Scientist: The target is a chagasin domain-containing protein (proteinase inhibitor I42) from Bacillales: MQQVGLESNGQMLTLQVQKQLEILLPSNPTTGYMWVEIHKGDMKFFRLDSSDIITDGSIEQYGKGGHQRWLITSISPGQSDILFRYQQPWDDTTIDQTFQLTVVVSV

The starting nanobody, numbered sequentially, is: QVQLVESGGGLVQAGDSLRLSCAASGRTSSVHAMGWFRQAPGKERERVASIMLVWGTTDYADSVKGRFTISRDNAKRTLYLQMNTLKPEDTAVYYCAAFTMTNNSYWGQGTQVTVSS

Co-folded model of the target and the binder:
């Protein structure tokens, strides 16, 4: 299973059908910020699943960052984009970062 | 779908305390953040307090720090706002809100808090 992070922002990645891609993005919940899914892609070509925020598990968890995790499972050939924004979820004027990835599914 | 129902609002005098409750139902496992927001007549809605549910971290507007406390019970189905030392400027409709990673927000109907001098 391929794993990517912020370094893949703005990139195009190709998956064969019936493969998985894991996305891990840094997230610091002590700031009130989280990654919000703006565009989830086209479910005809791949499925995007999210999980709970993953912590580092230290005694300093408050004030320390963690990760938000997504799993992409390819379905059929095609191409679609995902777009996430790192912001306070109640305030679209607080956008700190964006993450965009073009996912291409091929045979 | 998440449904939120606020209760506990009312008319009180300055210096009094009041506790707001927000009962959450539906697909609450998808909720990552919750908060209390308020809107006074002629003003924009503002955040009063927020909580990030995984870590339990809280944050407050400057105007309410030290007076208001946000909390959630162990079942994580009810959100509370304990409001102490109330002032006339705290008069507003108070809303409970829940936020998901999937760019969805859910809002209650609001409960009126009126603080007379």
């Amino acid at each position: 299973m391929q794993q990517v992070g912020l370094e893949s922002n703005g990139q195009m990645l190709t998956l064969q059908v019936q493969k998985q891609l894991e996305i891990l993005l840094p997230s610091n919940p002590t700031t009130g910020y989280m990654w919000v899914e703006i565009h989830k892609g086209d479910m005809k070509f791949f499925r995007l699943d999210s999980s709970d925020i993953i912590t580092d598990g230290s005694i300093e968890q408050y004030g320390k960052g963690g990760h938000q995790r997504w799993l992409i499972t390819s379905i059929s050939p095609g191409q679609s984009d995902i777009l996430f924004r790192y912001q306070q979820p109640w305030d679209d004027t607080t956008i700190d970062q964006t993450f965009q990835l073009t996912v291409v599914v091929s045979v | 779908q998440v449904q939120l129902v606020e209760s506990g609002g009312g008319l009180v005098q300055a210096g009094d305390s009041l506790r707001l409750s927000c009962a959450a139902s539906g697909r609450t496992s998808s909720v990552h953040a919750m908060g209390w927001f308020r809107q006074a007549p002629g003003k924009e809605r503002e955040r009063v307090a927020s909580i990030m549910l995984v870590w339990g971290t809280t944050d407050y507007a400057d105007s309410v720090k030290g007076r208001f406390t946000i909390s959630r019970d162990n079942a994580k189905r009810t959100l509370y706002l304990q409001m102490n030392t109330l002032k006339p400027e705290d008069t507003a409709v108070y809303y409970c809100a829940a936020f998901t990673m999937t760019n969805n927000s859910y809002w209650g109907q609001g409960t009126q808090v009126t603080v007379s001098s």

Colleague: All structures and binding changes here are computed predictions, not observations.

Scientist: I'm considering ordering F99Y+M101I+T102D, all in CDR3. Does it bind better or worse?

Colleague: Far worse, by prediction. Originally, F99 rests against the target's P89 and W90, M101 contacts its M34, S50 and W70, and T102 grazes its E37 and K40. The mutant has no reliable pose, so no single mutation can be blamed.

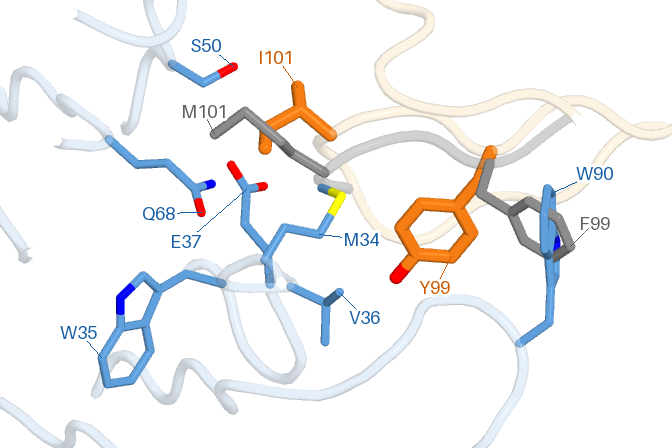
M101I and F99Y near target M34, E37 and W90, with old side chains gray, new ones orange and target residues blue. The close-ups each come from a single predicted structure, whose polar contacts are dashed; the discussion ignores those that don't recur across predictions.

Scientist: Is M52G in CDR2 an upgrade?

Colleague: No, a large predicted downgrade. Methionine lies against the target's P29, G32 and M34, while the mutant cannot be placed with confidence. Glycine removes the side chain and may loosen the loop.

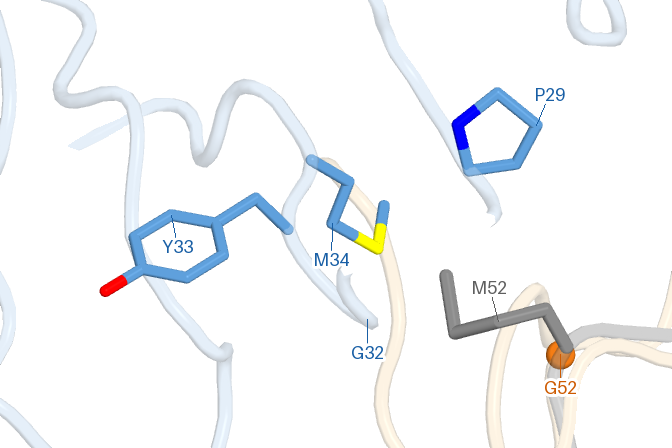
M52G beside target P29, G32 and M34.

Scientist: True or false: V54A+W55F+N104D weakens binding.

Colleague: False, predicted binding strengthens. In CDR2, A54 settles against the target's I53, which valine only brushed, and F55 keeps tryptophan's contacts with target P29, I53 and T55. In CDR3, D104 forms a salt bridge with target K40, where asparagine had no steady partner. The credit can't be divided, but all three carry forward.

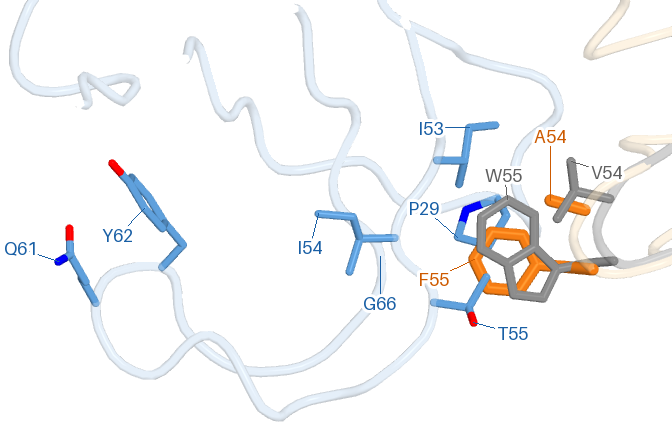
W55F and V54A near target P29, I53 and T55.

Scientist: Is M52I+A54G+D104N better, worse or the same as the best design so far?

Colleague: Far worse in the prediction. I52 touches more of the target than methionine, adding P29 and W90. However, G54 loses target I53, neutral N104 loses the K40 salt bridge, and the binder's T57 loses its hydrogen bond to target P29. Those losses may outweigh the gain.

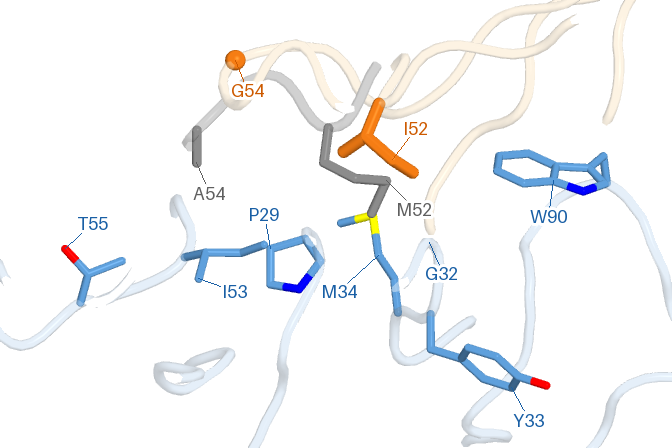
M52I and A54G near target P29, M34, I53 and W90.

Scientist: Does the nanobody bind better with M52N?

Colleague: Yes, it is predicted to, so N52 stays. Asparagine gives up methionine's contacts with target G32 and M34 and only skims I53, while the binder's F55 gains target G65. The contacts hardly explain the improvement; perhaps a compact polar residue lets CDR2 settle better.

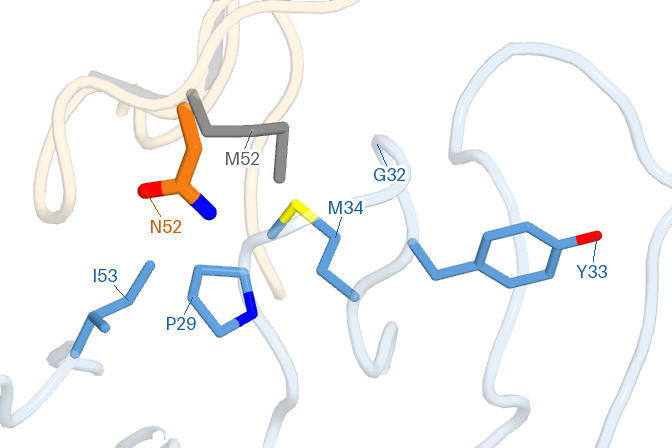
M52N near target G32, M34 and I53.

Scientist: Before I order D104L, does it hurt binding?

Colleague: Yes, predicted binding suffers badly. D104 only lightly touches the target's K40 in this design, but leucine finds no steady partner, and the binder's M101 loses target S51 and D52. A negative charge near that lysine may help position CDR3.

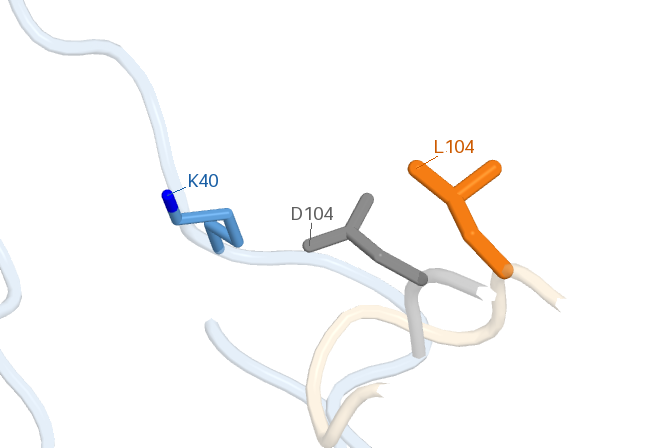
D104L with target K40.

Scientist: Would D59Y+T102K+N103S bind better or worse?

Colleague: Predicted binding drops sharply, with no trustworthy pose. Beforehand, D59 in CDR2 grazes target T31 and Q88, T102 hydrogen-bonds through backbone to target K40, and N103 contacts target I38. A lysine beside K40 could be repelled, though this mutant doesn't isolate that effect.

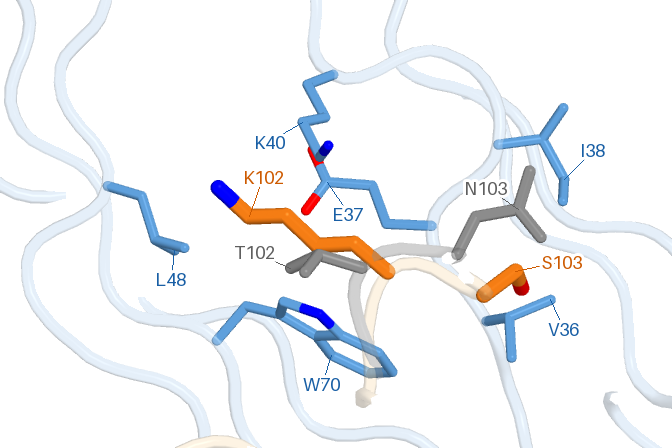
T102K and N103S, overlaid on the earlier design's pose, near target I38 and K40.

Scientist: Is A33I in CDR1 an upgrade?

Colleague: No, a predicted downgrade. Alanine scarcely reaches the target's M34, whereas isoleucine presses against its G32, M34 and P89. Meanwhile, the binder's F55 loses target G65 and N103 loses target I38, suggesting that the bulk displaces the other loops.

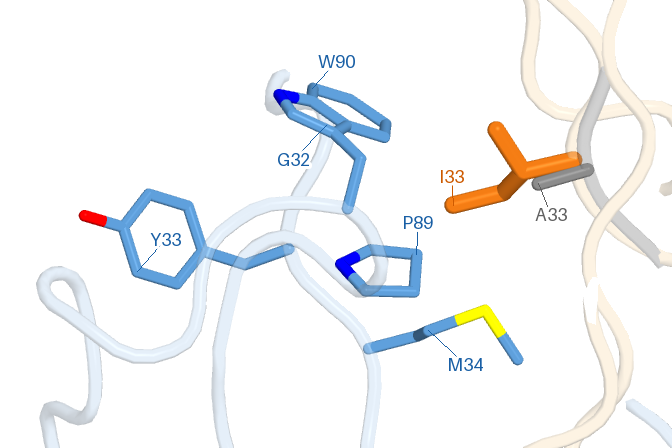
A33I near target G32, M34 and P89.

Scientist: True or false: F55W+F99Y+N103D makes a weaker binder.

Colleague: True, much weaker as modelled, and its placement is uncertain. F55 had covered target P29, I53, T55, G65 and G66, F99 had met P89 and W90, and N103 had met I38. Both mutants containing F99Y fare poorly, so a hydroxyl may suit that nonpolar patch badly, but neither tests it alone.

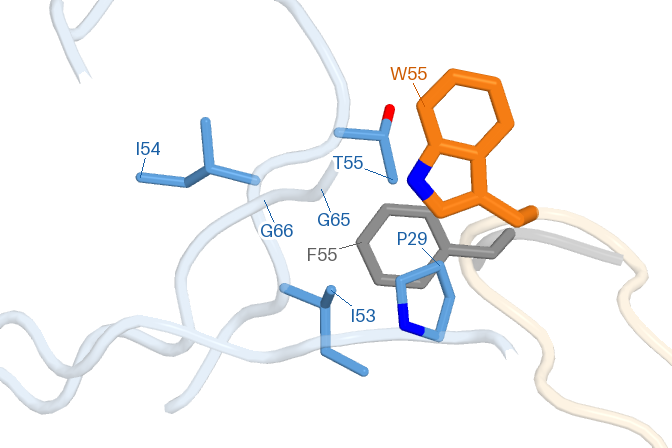
F55W, overlaid on the earlier design's pose, near target P29, I53, T55 and G66.

Scientist: Is F55L+T57A+F99L better, worse or the same?

Colleague: Far worse, computationally, with no dependable pose. The leucines replace aromatic rings lying against the target's P29 and W90, respectively, and alanine lacks the hydroxyl that threonine can offer the P29 backbone. Any of these could matter.

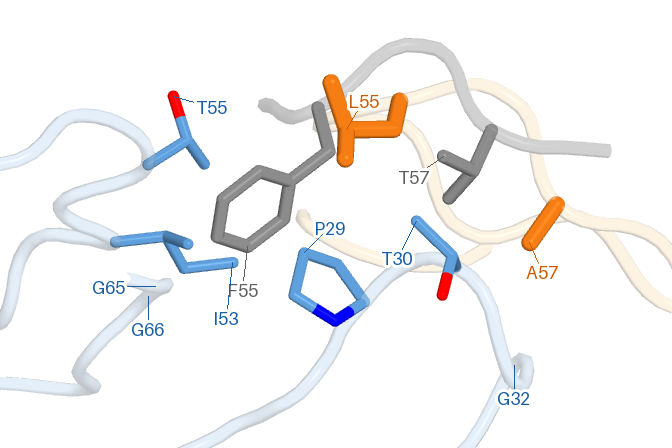
F55L and T57A near target P29, T30 and I53.

Scientist: Does it bind better with D59Q?

Colleague: Yes, predicted binding improves, and Q59 is kept. Aspartate barely reaches the target's T31 and Q88. Glutamine hydrogen-bonds to the target's T30 backbone and lies along T30, T31 and G32. Its extra length and ability to donate a hydrogen bond probably suit this loop.

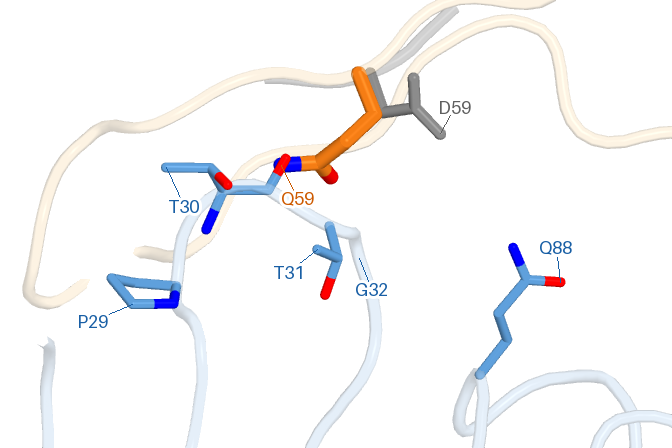
D59Q beside target T30, T31 and G32.

Scientist: Does going back with N52M hurt binding?

Colleague: Yes, predicted binding suffers. Asparagine just brushes target P29 and I53, and methionine regains G32 and M34. But the binder's Q59 loses its packing against target T30, and D104 loses its salt bridge with K40. Filling this spot seems to cost contacts elsewhere.

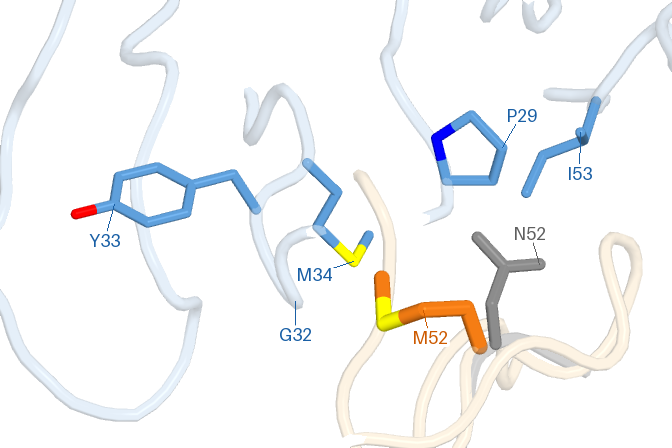
N52M near target P29, G32 and M34.

Scientist: If I order M101L, should I expect better or worse binding?

Colleague: Expect far worse. Methionine reaches the target's M34, S51, D52, Q68 and W70. Leucine keeps only M34 and the backbone hydrogen bond with target E37, and the K40 salt bridge also goes. This site appears to need a long, flexible, unbranched side chain.

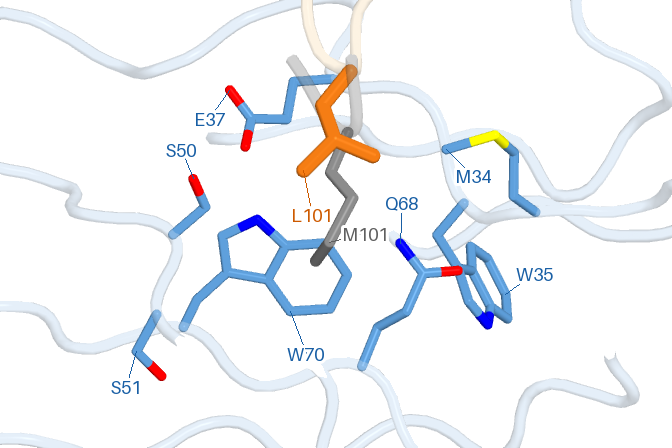
M101L near target M34, S51, Q68 and W70.

Scientist: Is the binder's S50M, in CDR2, an upgrade?

Colleague: No, a steep predicted downgrade. Both serine and methionine contact the target's W90, so the contacts don't explain it. Room beside that ring may be limited.

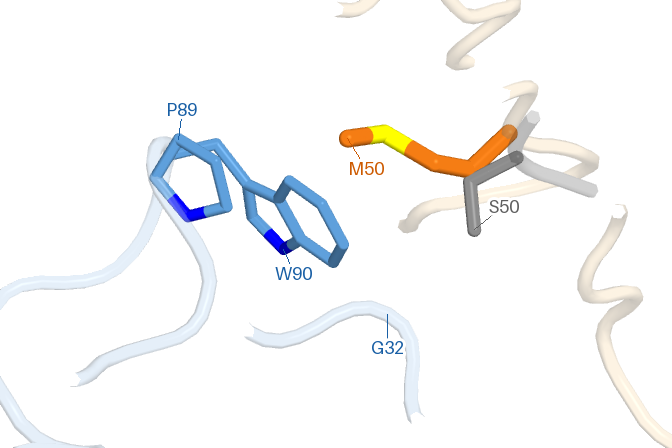
S50M beside target P89 and W90.

Scientist: True or false: T57Q+F99H+M101V weakens binding.

Colleague: True, greatly, in the prediction, and the pose shifts. Q57 hydrogen-bonds to the target's T31 backbone instead of P29. H99 keeps target P89 and W90 and adds M34, but V101 only grazes target M34, S51 and Q68. That fits a need for reach at 101, though the other mutations may contribute.

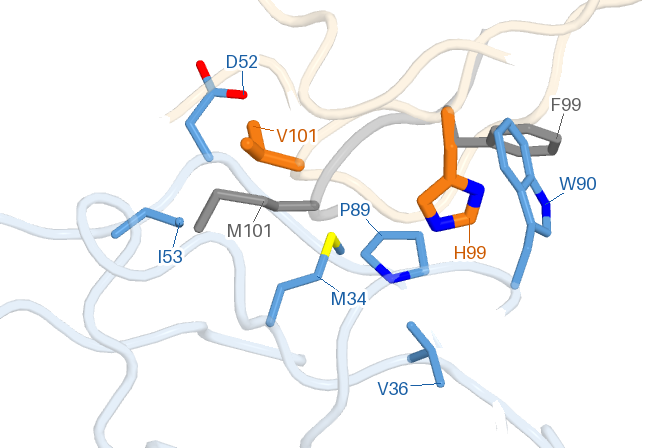
M101V and F99H near target M34, P89 and W90, with the old binder overlaid on the new pose.

Scientist: Is T57R better, worse or the same?

Colleague: Far worse, as computed. Arginine touches target P29 and T30 and hydrogen-bonds to the E60 backbone, but gives up threonine's bond to P29. CDR3 also loses contacts with target D52, I38 and K40, so the long side chain may disturb how the nanobody sits.

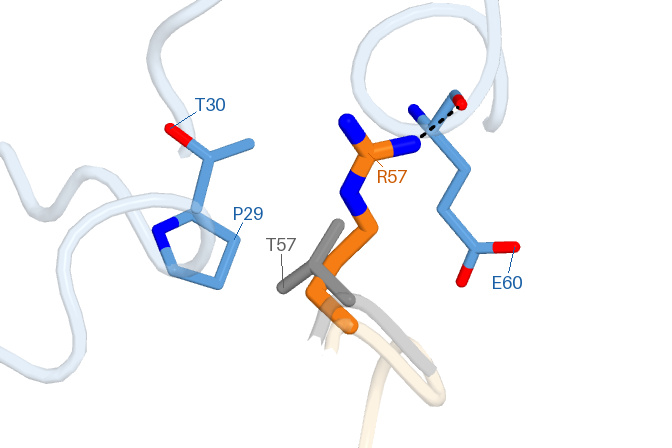
T57R near target P29, T30 and E60.

Scientist: Does it bind better with N52L?

Colleague: No, predicted binding is far worse. Leucine lies against target P29 and G32, making firmer contact than asparagine, yet the binder's Q59 loses its packing with target T30 and T31. As with methionine, nonpolar bulk here seems to disrupt a neighbor.

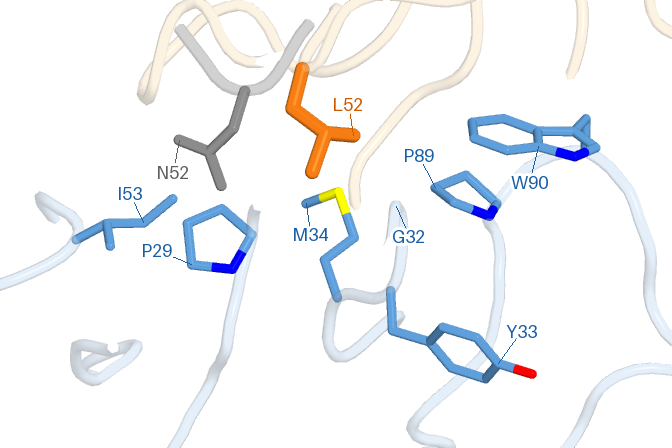
N52L near target P29, G32 and M34.

Scientist: Which design is best overall?

Colleague: The one with M52N+V54A+W55F+D59Q+N104D, predicted to bind far better than the start, with a confidently modelled interface: QVQLVESGGGLVQAGDSLRLSCAASGRTSSVHAMGWFRQAPGKERERVASINLAFGTTQYADSVKGRFTISRDNAKRTLYLQMNTLKPEDTAVYYCAAFTMTNDSYWGQGTQVTVSS

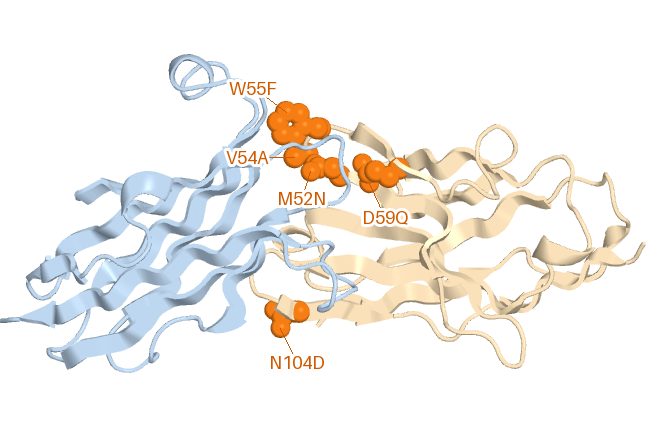
The final complex, with the target pale blue, the binder pale orange and side chains that differ from the start as orange spheres.

Scientist: What does this target want from a binder?

Colleague: In CDR3, the predictions favor methionine at 101, reaching across the target's M34, S51, D52, Q68 and W70 while its backbone pairs with E37, and aspartate at 104, facing K40. The binder's F37, R47, small S50 and F99 surround the target's W90.

Along the target's P29 to G32 loop, they favor backbone hydrogen bonds from a short threonine at 57 and a longer glutamine at 59, with compact, polar asparagine at 52. The binder's A54 and aromatic F55 cover target I53, although the preferences at 54, 55 and 99 rest only on combined mutations.

They disfavor extra bulk at binder positions 33, 50 and 57, glycine or large nonpolar residues at 52, branched replacements at 101, and leucine in place of the charge at 104. A side chain that touches more of the target often lowers predicted binding when contacts elsewhere are lost with it.